Substitutions in a minibinder against a TonB-dependent receptor

The target is a TonB-dependent receptor from Alphaproteobacteria, or possibly one domain of it: MRASSTDPLSQFTVDVVFFSGTEQFATETYQVSATTWYMAEQQALHMSVGSAYDNSRIPDLSRTANVRAA

The starting design is an 80-residue minibinder: SAKEILEKAIDEIWAKVIKIFKKLGKKGLEALKAFQEIAKVLNELEALKDMPISEKEAKEMIKKAEKRVEEIIKRFIKQQ

The site on the target spans strand residues, including Glu23 through Glu28, and loop residues, including Ala52, Tyr53, Asn55, Arg57 and Ile58. The binder meets it with two helices. All structures and changes in binding described here come from computation, not experiment. Each variant is built on and compared with the baseline, the best design so far.

1. Does Glu46Ser render the binder less effective at binding the target? Result: Yes, it is predicted to be far less effective. In the baseline, Glu46 on helix 2 forms a salt bridge with target Arg57. Serine is short and neutral, so losing that pairing is a likely cause, though the variant cannot be placed reliably on the target.

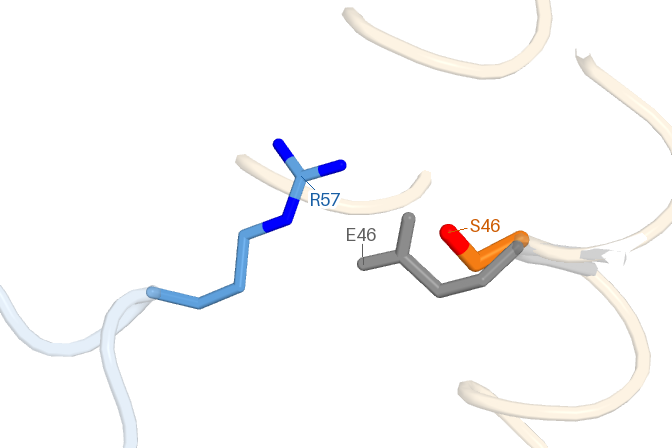
Glu46Ser beside target Arg57, with the old side chain gray, the new one orange and the target's residues blue. The close-ups each come from a single predicted structure, whose polar contacts are dashed; the discussion ignores those that don't recur across predictions.

2. Should Ile10Glu be considered a gain-of-binding variant? Result: No, it shows a large computed loss. Ile10 on helix 1 rests against target Arg57. Glutamate might seem a natural partner for arginine, but no dependable binding arrangement emerges, which suggests that this position needs nonpolar contact.

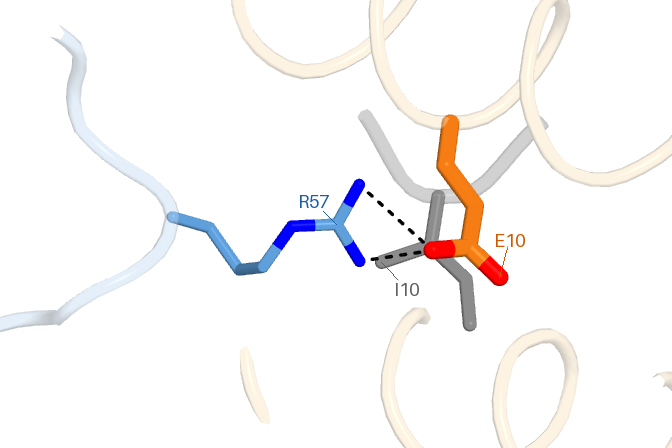
Ile10Glu beside target Arg57.

3. If only variants that improve binding are worth making, does Glu46His qualify? Result: It doesn't; predicted binding falls sharply. The binder's placement becomes uncertain. Histidine is larger than serine but likewise offers target Arg57 no negative charge, pointing again to the salt bridge.

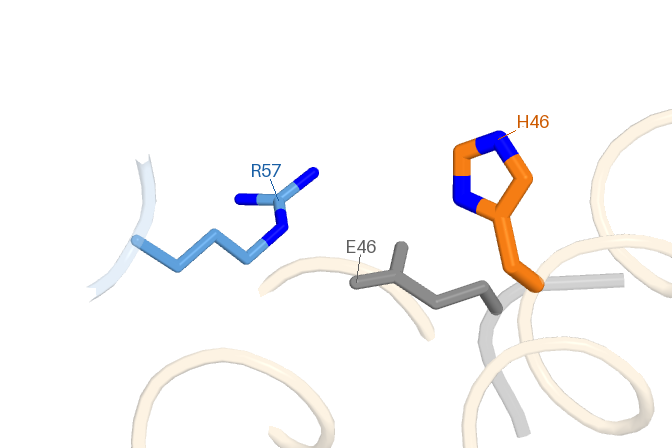
Glu46His beside target Arg57.

4. Is Phe35His expected to enhance or reduce affinity? Result: It is expected to reduce it greatly. Phe35 on helix 2 lies against a hydrophobic patch formed by target Phe25, Ala52 and Tyr53. Histidine keeps a ring but is probably too polar for this patch; its own contacts cannot be trusted.

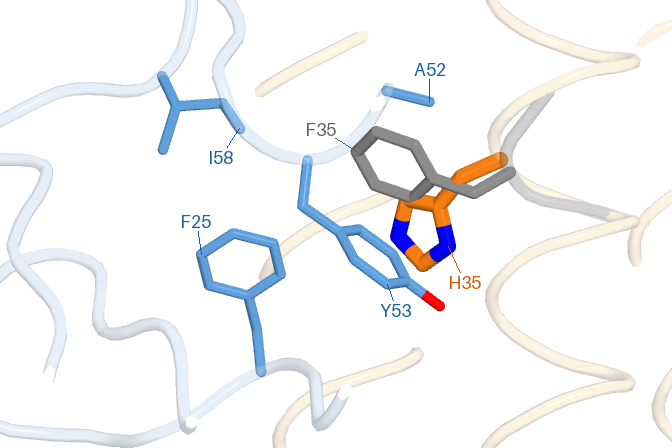
Phe35His with target Phe25, Ala52, Tyr53 and Ile58.

5. Would Phe35Ile tighten or loosen the grip on the target? Result: The modelled grip loosens severely. Isoleucine is hydrophobic, yet it yields no convincing complex. The patch seems to need the reach or flat shape of phenylalanine as well.

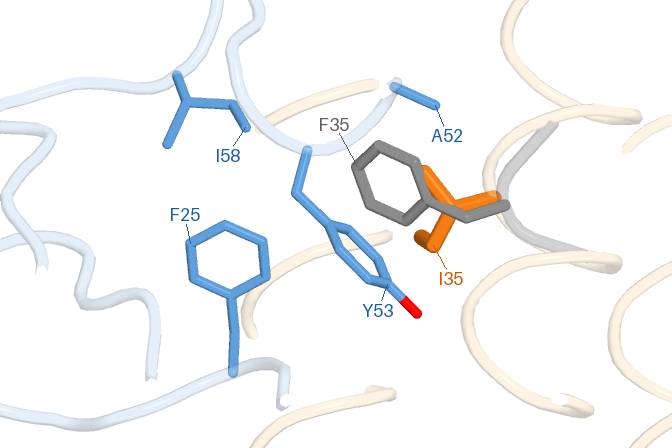
Phe35Ile with target Phe25, Ala52, Tyr53 and Ile58.

6. Does Gly25Tyr make the binder less effective? Result: No, it is predicted to be more effective. Gly25 on helix 1 has no lasting contact, whereas tyrosine hydrogen-bonds to target Gln24 and Thr27 and lies along Gln24, Phe25 and Ala26. Binder Phe35 also reaches target Ile58. Covering more of the strand plausibly explains the gain, and Gly25Tyr joins the baseline.

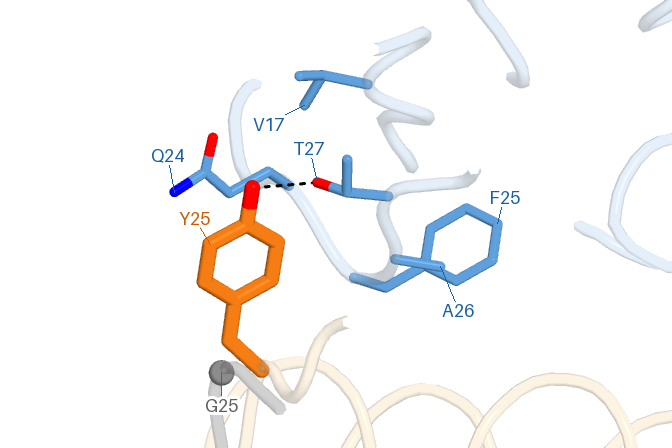
Gly25Tyr with target Val17, Gln24, Phe25, Ala26 and Thr27.

7. Does Phe35Glu count as a gain-of-binding variant? Result: No, the predicted loss is large. The ring that touches target Phe25, Ala52, Tyr53 and Ile58 is gone, and the binder finds no reliable position. Burying a charge among these residues is probably costly.

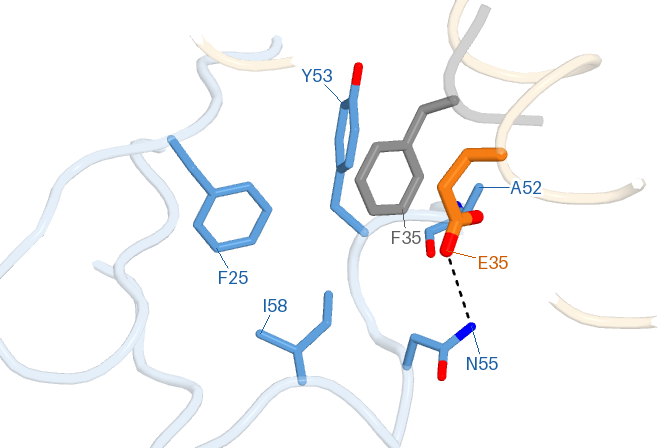
Phe35Glu with target Phe25, Ala52, Tyr53, Asn55 and Ile58.

8. On a budget reserved for better binders, does Ile10Leu qualify? Result: It qualifies; computed binding goes up. Leucine leans on target Arg57 as isoleucine does. Binder Lys26 gains a salt bridge to target Glu23, while binder Lys22, Phe35 and Gln36 lose their packing with target Phe25, Ile58 and Ala52, respectively. These mixed changes do not clearly explain the gain. Ile10Leu is carried forward.

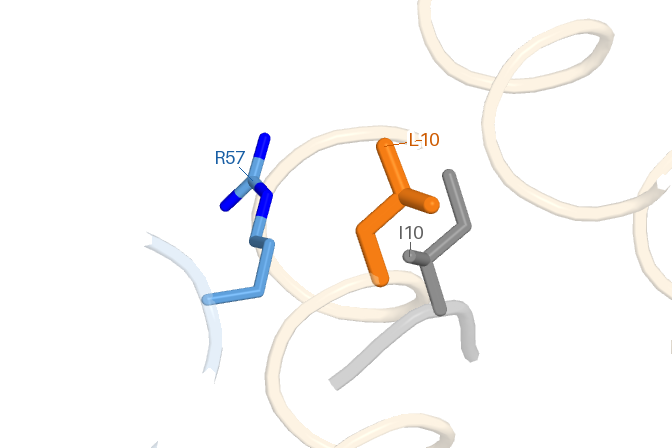
Ile10Leu beside target Arg57.

9. Is Phe35Ala expected to be affinity-enhancing or affinity-reducing? Result: It is expected to be reducing. Alanine keeps contact with target Tyr53 but loses Phe25 and Ala52. Binder Phe21 now meets target Phe25 and Tyr53, perhaps compensating in part, and binder Leu32 meets target Glu28.

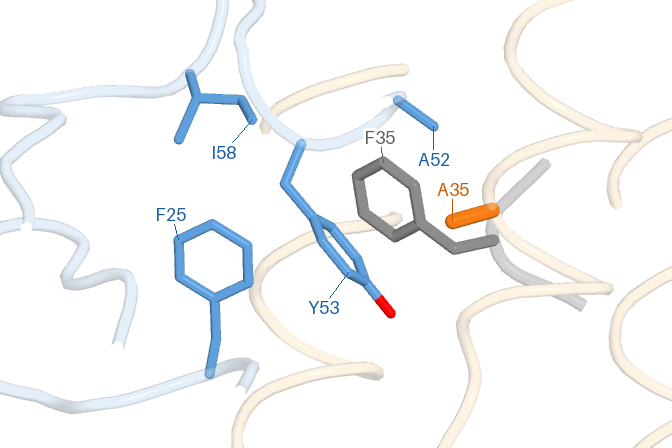
Phe35Ala with target Phe25, Ala52, Tyr53 and Ile58.

10. Would Phe35Val tighten or loosen the grip? Result: It is predicted to loosen it greatly. Valine retains target Ala52 and Tyr53 but misses Phe25, and new packing by binder Leu32, Gln36 and Glu46 does not rescue it. The contacts leave unexplained why valine fares worse than the smaller alanine.

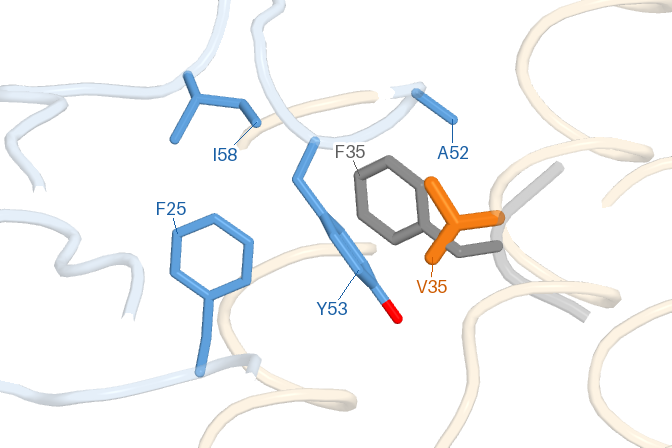
Phe35Val with target Phe25, Ala52, Tyr53 and Ile58.

11. Does Trp14Tyr + Phe35Ile render the binder less effective? Result: Yes, far less effective in the prediction. Trp14 on helix 1 sits against target Asn55 and Arg57. Tyrosine keeps both, adds Ile58, and hydrogen-bonds to Asn55 and the Ala52 backbone. Binder Ile35, however, holds only target Tyr53. Variant 5 makes Phe35Ile the likelier cause, but Trp14Tyr is not tested alone.

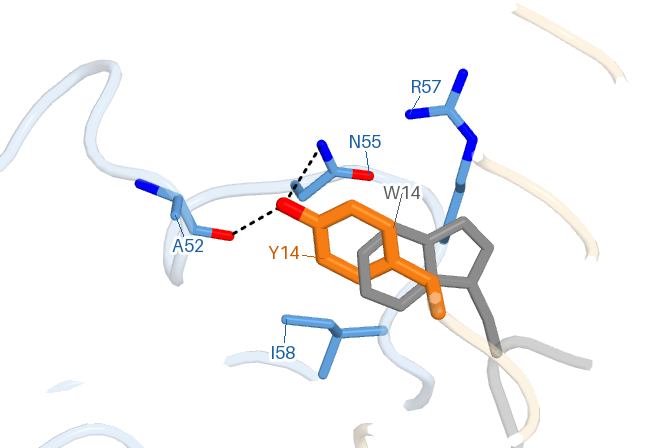
Trp14Tyr with target Ala52, Asn55, Arg57 and Ile58.

12. Should Leu10Lys + Trp14Phe + Glu46Asp be considered a gain-of-binding variant? Result: No, modelled binding drops steeply. All three baseline residues touch target Arg57, and changing them together leaves no trustworthy complex. Lysine may repel the arginine, but the three effects cannot be separated.

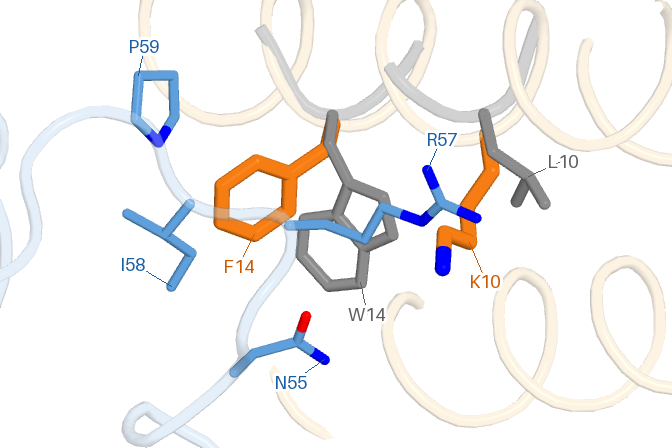
Trp14Phe and Leu10Lys with target Asn55, Arg57, Ile58 and Pro59.

13. If improved binding is the requirement, does Trp14Phe + Tyr25Arg + Leu32Pro qualify? Result: It doesn't; predicted binding goes down. Binder Phe14 and Arg25 keep their predecessors' contacts. Leu32 on helix 2 touches target Tyr53 and hydrogen-bonds to it through its own backbone, whereas proline only grazes it. Proline lacks a backbone NH and can distort a helix, making it a plausible but unproven cause.

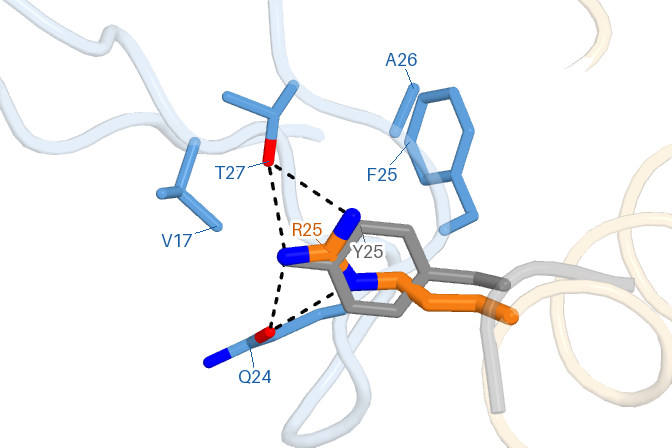
Tyr25Arg with target Val17, Gln24, Phe25, Ala26 and Thr27.

14. Is Glu7Asn + Leu32Lys expected to enhance or reduce affinity? Result: It is expected to enhance it. On helix 1, Asn7 replaces a salt bridge to target Arg57 with hydrogen bonds. Lys32 gives up the backbone hydrogen bond to target Tyr53 but still lies against it, and adds packing and a salt bridge with target Glu28. Binder Trp14 gains target Ile58, while binder Lys22 loses a salt bridge to target Glu23. Either substitution could account for the gain, and both enter the baseline.

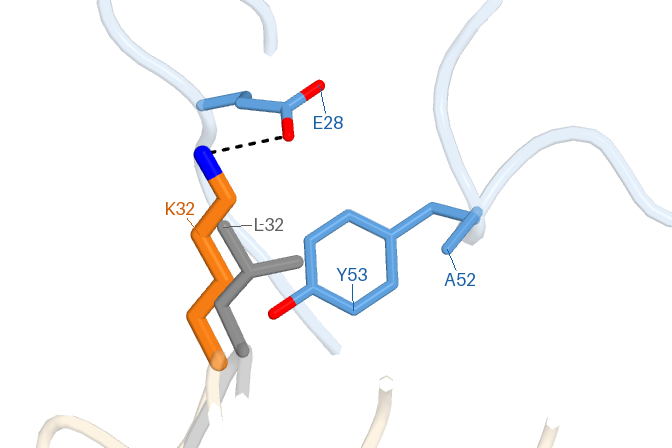
Leu32Lys with target Glu28, Ala52 and Tyr53.

15. Would Lys19Glu + Glu46Asp + Met51Gln tighten or loosen the grip? Result: The computed grip tightens. Asp46 preserves the salt bridge to target Arg57, and binder Asn43 gains a hydrogen bond to target Asn55. Position 19 on helix 1, previously out of steady contact, now puts a like charge near target Glu23. Loop position 51 has no stable contact before or after. No single substitution can be credited, and all three are kept.

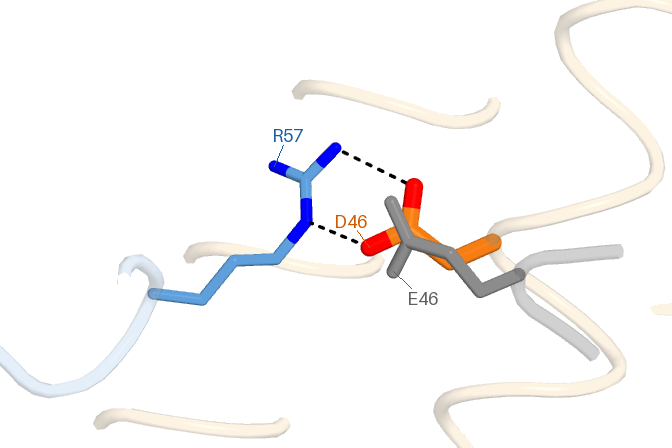
Glu46Asp beside target Arg57.

16. On this baseline, is Phe35Glu a gain-of-binding variant? Result: No, the predicted loss is again large. Glutamate only brushes target Phe25, Ala26 and Tyr53, and binder Lys32 loses its salt bridge to target Glu28 and its contact with Tyr53. Binder Phe21 meets the patch but apparently cannot replace the missing ring.

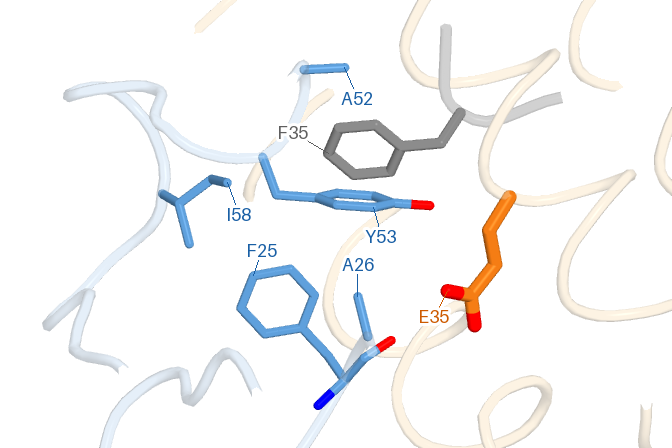
Phe35Glu with target Phe25, Ala26, Ala52, Tyr53 and Ile58.

17. With a budget only for improved binders, does Asn7Tyr qualify? Result: It doesn't; modelled binding declines. Tyrosine rests on target Arg57 without asparagine's hydrogen bond. Binder Glu19 and Lys49 no longer sit near like charges, which ought to help, so the lost hydrogen bond or the added bulk may be responsible.

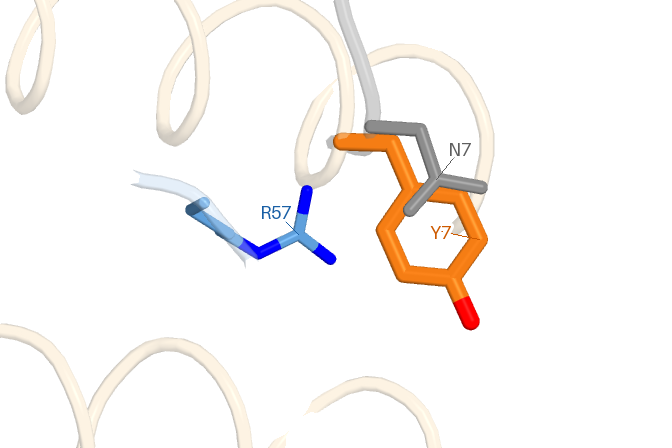
Asn7Tyr beside target Arg57.

18. Is Lys32Tyr + Asp46Leu expected to enhance or reduce affinity? Result: It is expected to reduce it greatly. Tyr32 still touches target Glu28 and Tyr53 but forms no salt bridge, and Leu46 hardly reaches target Arg57. Binder Trp14 loses target Ile58, and binder Asn43 loses its hydrogen bond to target Asn55. Removing two charge pairs is the likely cause, though the share of each is unknown.

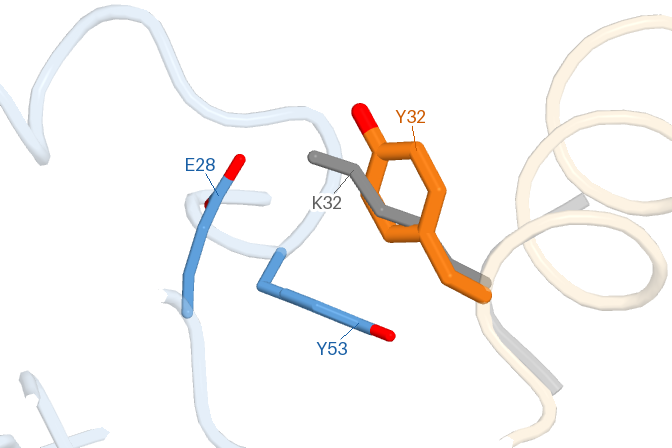
Lys32Tyr with target Glu28 and Tyr53.

The best design is variant 15, which carries Glu7Asn + Ile10Leu + Lys19Glu + Gly25Tyr + Leu32Lys + Glu46Asp + Met51Gln. Its interface is modelled with confidence, and it is predicted to bind far better than the start: SAKEILNKALDEIWAKVIEIFKKLYKKGLEAKKAFQEIAKVLNELDALKDQPISEKEAKEMIKKAEKRVEEIIKRFIKQQ

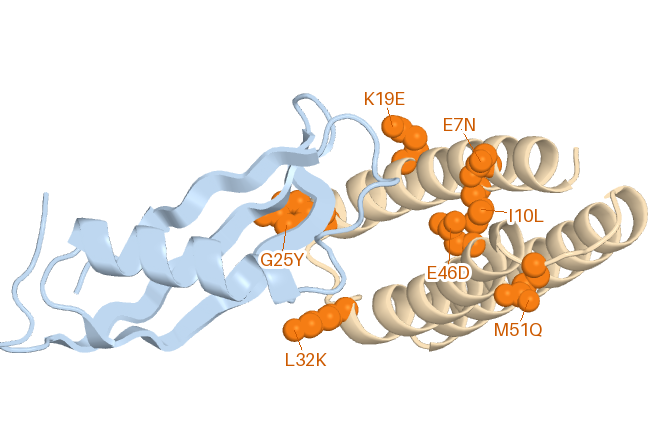
The final complex, with the target pale blue, the binder pale orange and the side chains that differ from the start as orange spheres.

The predictions favor a binder that surrounds target Arg57 with an acid at position 46, a nonpolar side chain at 10, preferably leucine, and a polar partner at 7, where asparagine beats tyrosine. Binder Asp11 and Trp14 complete this group, though neither is changed alone. Against the target's hydrophobic patch, they favor phenylalanine at 35 over every replacement tried. Along the strand, they favor tyrosine at 25 for packing and hydrogen bonds. With less direct evidence, they also favor lysine at 32 to pair with target Glu28, while binder Lys22 and Lys26 pair with target Glu23 in the final design. They argue against smaller, branched or polar residues at 35, removing the acid at 46, placing a charge at 10 and, more tentatively, proline at 32.